# Designing a minibinder against an RNA 2',3'-cyclic phosphodiesterase

The target is an RNA 2',3'-cyclic phosphodiesterase from Methylomonas, or possibly one domain of it. The site spans several strands and their neighbouring loops, mixing aromatic, aliphatic, polar and charged side chains.

Target sequence: MKRLFFALWPDQNTLSACTTICKQLADCGKPVATNNLHVTLLFLGNINAQQQTELTLGAAKLRNIPTKLVLDRLEFWQKPKVLCLTPGAFDPNFLHFHAELTRIADQSGVITDSRPYRPHATLAKKARYKPDLSVKPVIWQSNGFCLAESLSSPSGVEYKILERWHDIDA

The starting binder has 75 residues and meets the site with its N-terminal loop, helix 1 and helix 3.

Starting sequence: QDDDEDFRLYMFAESLLRYLKRFIRRNGLGPYYPIVRFLSKAAKRAIKEGDSEKAYELHDRIRDLLRELKRAARR

A model of the two together, with the target as the first chain:
């Protein structure tokens, strides 16, 4: 069993912009490590080897990968105690692509979250409050999408990218 | 464990709980409600305590219960 999810990983310019904001959040929470910054597309949970194979084959057939977001809001989500960037509006293709990933997961016997999809990038954890901070909008860009594994270690969570997909005709 | 992973588990457990409650109501499976509540509370406690291994185990148990409920609804 592996702890898997589909995600967008940031390009270099996106990473730099997010890191600048993360530094401004250090007084109100624990900034996310730069290597851990991502936008989750679909959380999968515990996945066996057969399911991983089916998910990988299904994901490889997808086209029109949504890789760009304008993250122009800083939100504090009190229950998980995270500070995250969210888009005021986003390309509806994000909803279509999330639905396609959900269909692939369902066909592999993976039960997924049925709530409406909300793209976001977590910048700080263990947050105590929302700072009075005006954020410069971040143009999030990724080079395709990924299947990632969540790994626990004594030093915290680590993510391992298992697969990457790009649009073939891009 | 990190709060981001616990957040994903928490959101997933909450989503499953809402789906299971609707499913139970729609299919007249009221006797299953207490076990759904018990498993959901246990998962939330494990996440709050930072026990990701137990949270994943309980989440798998909730997935198994959904499969059982689907079978029960066909009877």
């Amino acid at each position: 069993m592996k702890r898997l999810f589909f995600a967008l990983w940031p390009d270099q310019n996106t990473l730099s912009a997010c890191t600048t904001i993360c530094k401004q959040l250090a007084d109100c929470g624990k900034p996310v490590a730069t290597n851990n910054l991502h936008v989750t597309l679909l959380f999968l949970g515990n996945i066996n080897a057969q399911q991983q194979t089916e998910l990988t084959l299904g994901a490889a057939k997808l086209r029109n990968i949504p890789t760009k977001l304008v993250l122009d809001r800083l939100e504090f989500w009190q229950k998980p105690k995270v500070l995250c960037l969210t888009p005021g509006a986003f390309d509806p293709n994000f909803l279509h692509f999330h639905a396609e990933l959900t269909r692939i997961a369902d066909q592999s016997g993976v039960i997924t979250d049925s709530r409406p999809y909300r793209p976001h990038a977590t910048l700080a954890k263990k947050a105590r409050y929302k700072p009075d901070l005006s954020v410069k909008p971040v143009i999030w860009q990724s080079n395709g999408f990924c299947l990632a594994e969540s790994l626990s270690s004594p030093s915290g969570v680590e993510y391992k990218i298992l697969e990457r997909w790009h649009d073939i005709d891009a | 464990q990190d709060d981001d992973e616990d957040f994903r588990l928490y959101m997933f457990a909450e989503s499953l709980l809402r789906y299971l409650k609707r499913f139970i109501r729609r299919n007249g499976l009221g006797p299953y409600y207490p076990i759904v509540r018990f498993l959901s509370k246990a998962a939330k406690r494990a996440i709050k305590e930072g026990d990701s291994e137990k949270a994943y185990e309980l989440h798998d148990r909730i997935r198994d219960l959904l499969r059982e409920l689907k079978r029960a609804a066909r009877r």

Every binding verdict here comes from a prediction of the interface, so structures and outcomes alike are computed rather than measured. Each mutant is built on and compared with the parent sequence, meaning the best design up to that point.

## Helix 3 and the start of helix 1

The first change is Asp60→Tyr, in helix 3, where the aspartate hydrogen-bonds to target Asn46. The mutant's affinity is estimated to be far lower than that of the parent sequence, and it is set aside. No reliable bound arrangement emerges. A bulky ring probably cannot stand in for a short polar group here.

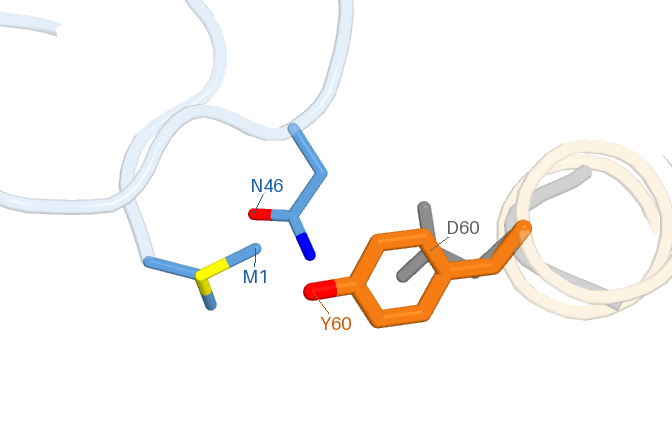
Asp60→Tyr near target Met1 and Asn46, with the old side chain in gray, the new one in orange and target residues in blue. Only one of the repeated predictions is pictured each time, with dashes for its possible hydrogen bonds; the description keeps to bonds found in a majority of the models.

Phe7→Trp enlarges a helix 1 ring that rests on target Pro80. Scored against the parent sequence, its predicted binding is better, so Trp7 is carried forward. The indole lies against target Trp77, Pro80, Val82 and His120, apparently filling space that phenylalanine leaves open. Elsewhere, binder Glu14 gains a salt bridge to target Lys79, while binder Glu5 lets go of target Ser150 and binder Phe12 leaves target Ile111.

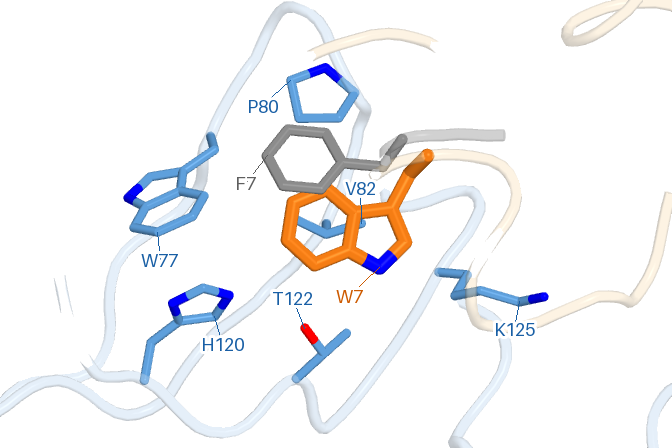
Phe7→Trp among target Trp77, Pro80, Val82 and His120.

## The N-terminal loop and the helical faces

Gln1→Gly/Glu5→Lys/Tyr56→Ser/Arg63→Gln alters both the loop and helix 3. In the loop, Gln1 grazes target Lys126, and Glu5 contacts target Phe5 and Tyr159 and hydrogen-bonds to His38. On the helix, Tyr56 covers target Arg3, Phe43, Gly45 and Asn46, while Arg63 bonds to the backbone of target Leu44 and leans on Ile111.

The predicted outcome is a large loss of binding, with no trustworthy placement on the target. Removing the broad ring and the arginine's hydrogen-bond donors could both be costly, but the changes cannot be separated.

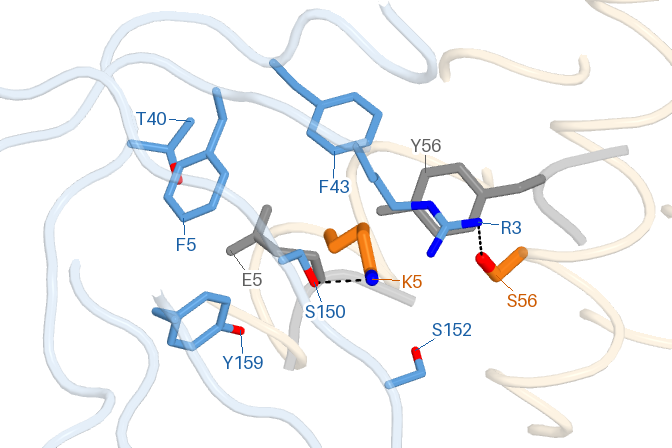
Glu5→Lys and Tyr56→Ser, with target Arg3, Phe5, Phe43 and Tyr159.

In Asp3→Leu/Arg8→Lys/Leu16→His/Arg63→Lys, the loop's Asp3 starts out against target Val157. In helix 1, Arg8 hydrogen-bonds to target Thr40 and His120 and lies on Phe43, and Leu16 brushes target Ile111. Arg63 holds the target's Leu44 backbone and Ile111 as before.

Set against the parent sequence, the mutant's modelled binding is far inferior, and its position is uncertain. Lysine keeps arginine's charge but lacks its flat, branched hydrogen-bonding group. That may matter at position 63, though any of these changes could be responsible.

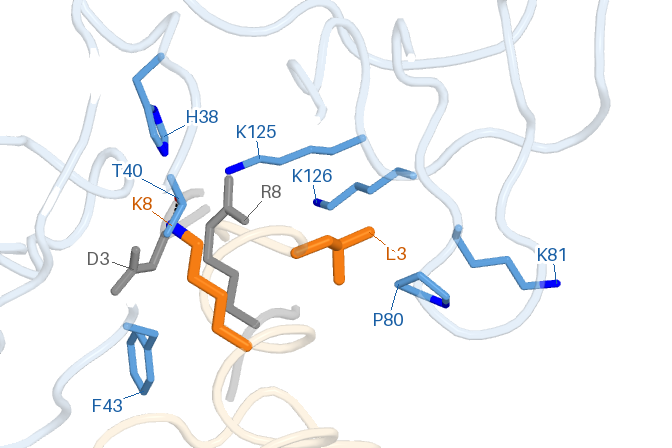
Arg8→Lys and Asp3→Leu, with target Thr40, Phe43, Lys125 and Lys126.

## Around target Arg3 and Phe43

Ser52→Asp replaces a helix 3 serine that only skims target Arg3 and Ser152. Carrying it, the binder is predicted to interact much more weakly than the parent sequence does, and no dependable complex is obtained. An acid near an arginine sounds attractive, and the serine's slight contacts do not explain the result.

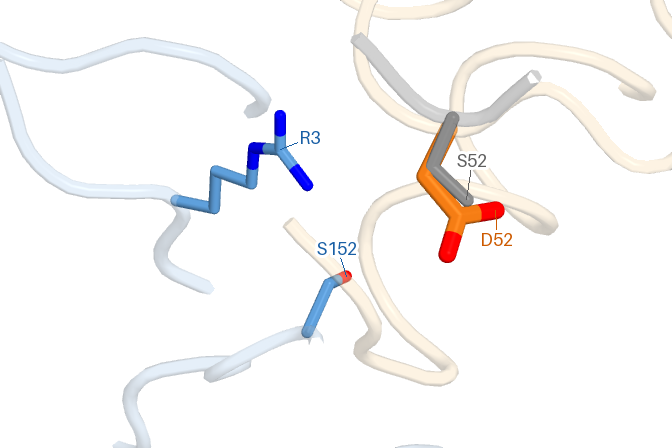
Ser52→Asp near target Arg3 and Ser152, with the mutant laid onto the parent's pose.

Phe12→His swaps a helix 1 ring that nestles against target Phe43, Thr112 and Asp113. Estimated affinity falls far below that of the parent sequence, and the binder finds no convincing position. Histidine is smaller and more polar, so this spot likely needs a full hydrophobic ring.

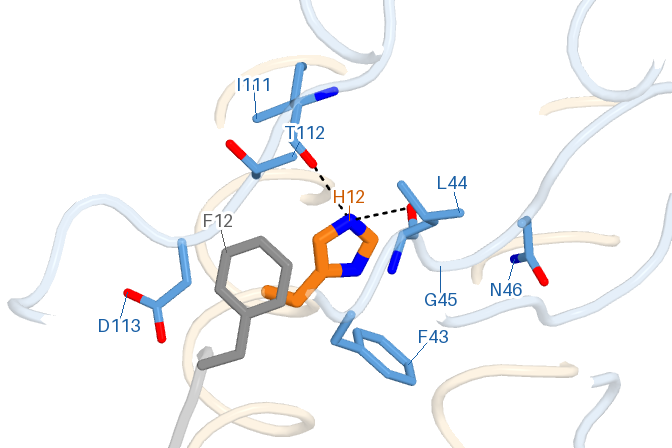
Phe12→His beside target Phe43, Thr112 and Asp113.

Glu53→Ile, in helix 3, replaces the salt-bridge partner of target Arg3. Its computed binding is judged much worse than the parent's, again without a credible bound structure. Isoleucine cannot pair with the arginine, which suggests that the negative charge matters. The parent sequence remains the Trp7 design.

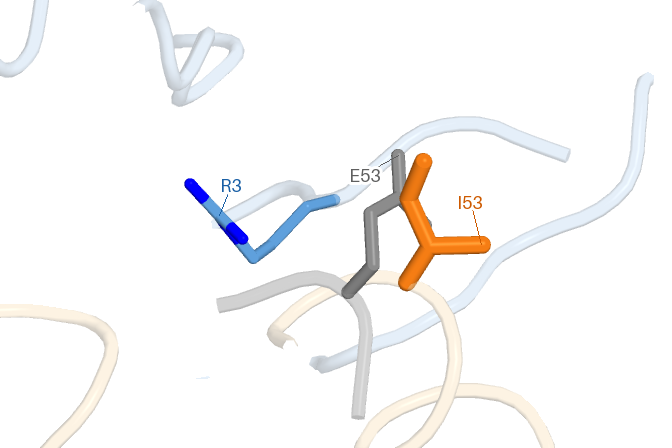
Glu53→Ile next to target Arg3.

## Helix 1 and its supporting contacts

Arg8→Glu reverses the charge of the helix 1 residue that bonds to target Thr40 and His120 and rests on Thr40 and Phe43. The predicted outcome is a gain in binding, and Glu8 joins the parent sequence.

In this model the glutamate simply lies against target Phe43, so new contacts do not account for the gain. One plausible reason is electrostatic: target Arg115 is nearby, and an acid should suit that setting better than arginine or the lysine tried earlier.

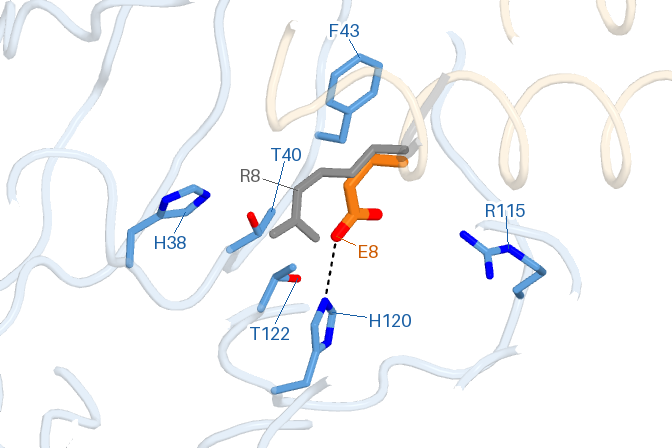
Arg8→Glu with target Thr40, Phe43, Arg115 and His120.

Next comes Glu5→Asp/Met11→Ile/Glu14→Ile/Asp60→Glu. Glu5 in the loop contacts target Phe5, His38 and Tyr159. In helix 1, Met11 leans on target Arg115 and Glu14 now only grazes target Lys79, while Asp60 in helix 3 bonds to target Asn46. Compared with the parent sequence, predicted binding is far inferior, so none of these is kept.

Asp5 moves to target Phe43, Ile11 stays on target Arg115, and Ile14 has no lasting contact. Glu60 still touches target Asn46 but loses the hydrogen bond, and binder Tyr10 leaves target Lys79. Even swaps between acids can evidently disturb contacts, though no single culprit is isolated.

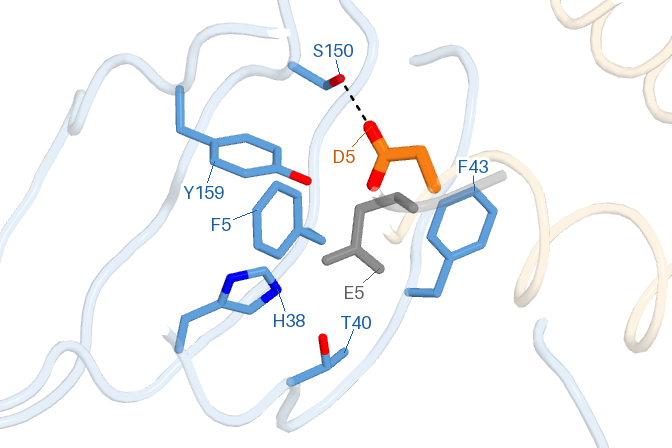
Glu5→Asp with target Phe5, His38, Phe43 and Tyr159.

Consider Asp4→Leu/Tyr56→Ala. The loop aspartate forms a salt bridge with target Lys125, hydrogen-bonds to Asn36 and touches Val157 and Tyr159. Tyr56 spreads over target Arg3, Phe43, Gly45 and Asn46. With these changes, the modelled interaction is much weaker than the parent's.

Leu4 only skims target Lys125, and Ala56 hardly reaches target Arg3 and Asn46. Binder Asp6 picks up a salt bridge to target Arg3, and binder Glu8 shifts from target Phe43 to Thr40. These apparently cannot offset the lost polar contacts, the lost ring, or both.

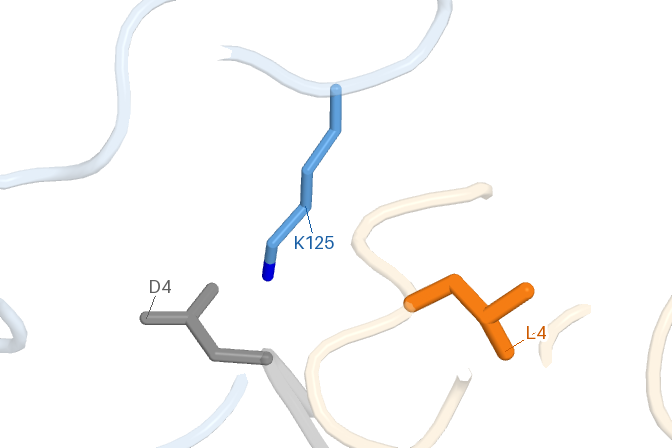
Asp4→Leu near target Lys125, with the old binder laid onto the new pose.

Phe12→Leu/Arg67→Lys involves the helix 1 ring on target Phe43, Thr112 and Asp113, and a helix 3 arginine that bonds to the backbone of target Gly109 and rests on Ile111. Affinity is estimated to be far lower than for the parent sequence, which stays as it is.

Leu12 keeps target Phe43 and Asp113 but loses Thr112, and Lys67 makes only glancing contact with target Gly109 and Ile111. Either could be at fault. Together with the histidine result, this is consistent with position 12 needing both size and hydrophobicity.

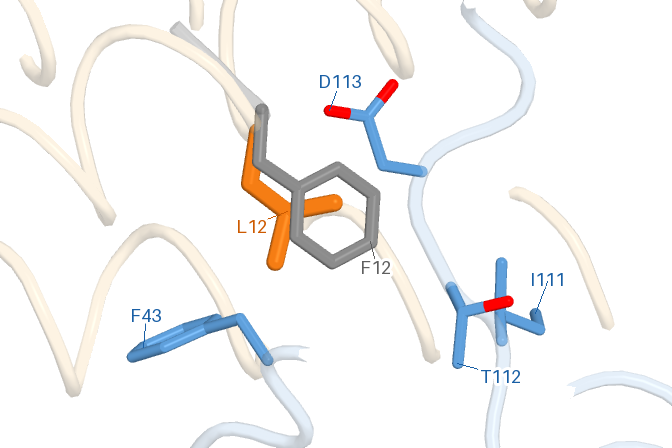
Phe12→Leu beside target Phe43, Ile111, Thr112 and Asp113.

## The rim and the charged contacts

Gln1→Ser changes the binder's N-terminal residue, which has no persistent target contact in the current parent. Its predicted binding is judged equivalent, and it is not adopted. Serine is just as detached, as one might expect at a loose chain end, although binder Glu8 slips off target Phe43.

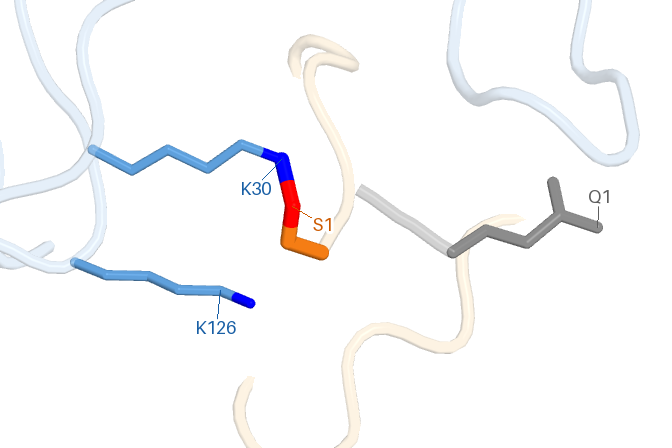
Gln1→Ser with target Lys30 and Lys126, the old binder laid onto the new pose.

Tyr19→Arg replaces a helix 1 residue that also lacks a stable contact. The computed outcome is no real change in binding, so Tyr19 stays. The arginine just reaches target Ile111 and Thr112, probably too lightly to matter.

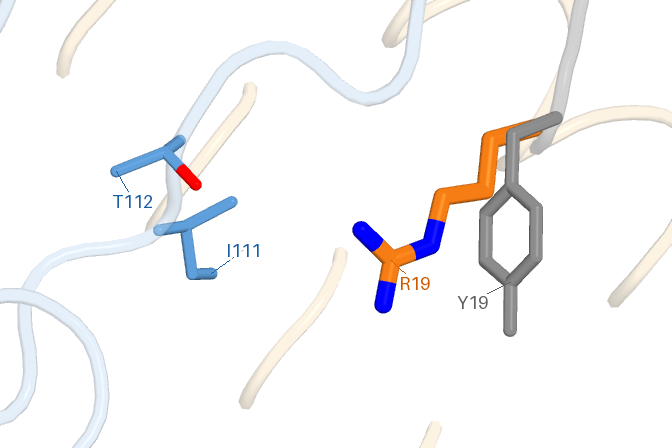
Tyr19→Arg near target Ile111 and Thr112.

Glu53→Asp/His59→Ile, both in helix 3, shortens the acid paired with target Arg3 and replaces a histidine that has no regular partner on the target. Set against the parent sequence, its predicted binding is superior, and both changes are carried forward.

Asp53 preserves the salt bridge that isoleucine could not make, and Ile59 lightly touches target Phe43. Binder Glu5 regains its bond to target Ser150, and binder Glu8 moves from target Phe43 to Thr40. Meanwhile, binder Tyr10 leaves target Lys79, and binder Arg18 comes close to the like-charged target Arg115. The gain could come from either change.

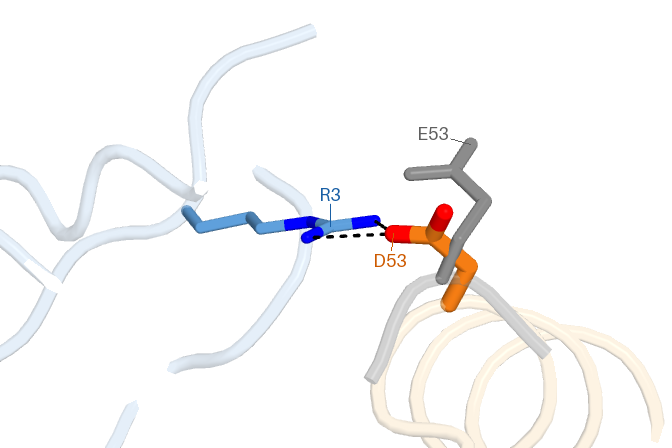
Glu53→Asp next to target Arg3.

In Gln1→Ser/Met11→Asp/Ala55→Val/Glu57→Asp, only Met11 of helix 1 begins with lasting contacts, now on target Lys79 and Pro80. The other positions lie at the N-terminus and in helix 3. Carrying these changes, the binder is predicted to interact more strongly than the parent sequence, and all are kept.

Asp11 forms a salt bridge with target Arg115. Ser1 and Val55 remain unengaged, Asp57 brushes target Asn46, and binder Glu5 again loses target Ser150. The new ion pair is the most plausible explanation, especially as Ser1 alone made no predicted difference, but Asp11 is never tested by itself.

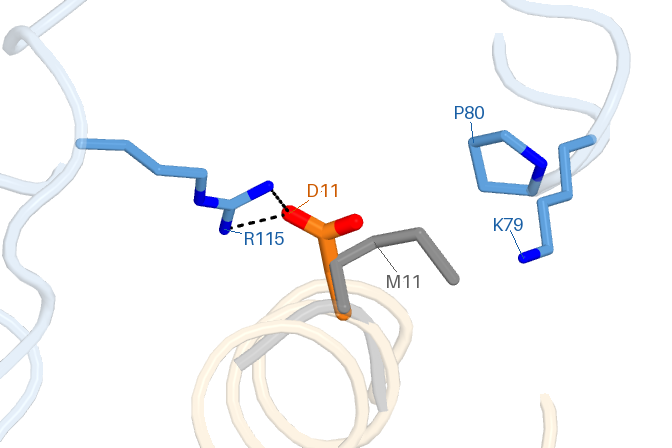
Met11→Asp with target Lys79, Pro80 and Arg115.

## What this target wants from a binder

That last mutant is the best design overall, with a confidently modelled interface and far better predicted binding than the start. It carries Gln1→Ser/Phe7→Trp/Arg8→Glu/Met11→Asp/Glu53→Asp/Ala55→Val/Glu57→Asp/His59→Ile.

Final sequence: SDDDEDWELYDFAESLLRYLKRFIRRNGLGPYYPIVRFLSKAAKRAIKEGDSDKVYDLIDRIRDLLRELKRAARR

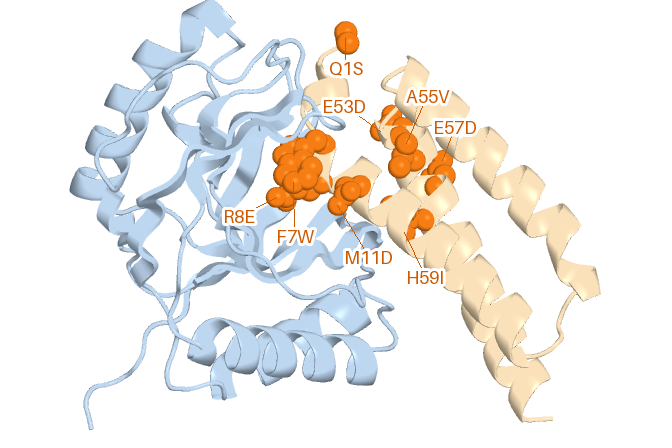
The whole final complex, with the target in pale blue, the binder in pale orange and side chains that differ from the start as orange spheres.

On helix 1, the predictions favor large hydrophobic rings. Binder Trp7 fills the space by target Trp77, Pro80, Val82 and His120, and in the final model also hydrogen-bonds to Thr122. Binder Phe12 and Leu9 cover target Phe43.

Beside those rings, the predictions favor acids. Binder Glu8, supported by a single-change mutant, ends up hydrogen-bonded to target Thr40 and His120. Binder Asp11 and Glu14 pair with target Arg115 and Lys79 respectively, though their individual contributions are less certain.

On helix 3, the models favor an acid at 53 for target Arg3 and aspartate at 60 for target Asn46. They also appear to favor Tyr56 over target Phe43 and its neighbours, and Arg63 and Arg67 for the target backbone at Leu44, Ile111 and Gly109. The evidence for that tyrosine and those arginines comes only from combined changes.

Positions 1 and 19 look tolerant of the swaps tried. The predictions argue against a smaller or polar residue at 12, a positive charge at 8, aspartate at 52, loss of the acid at 53 and a bulky ring at 60.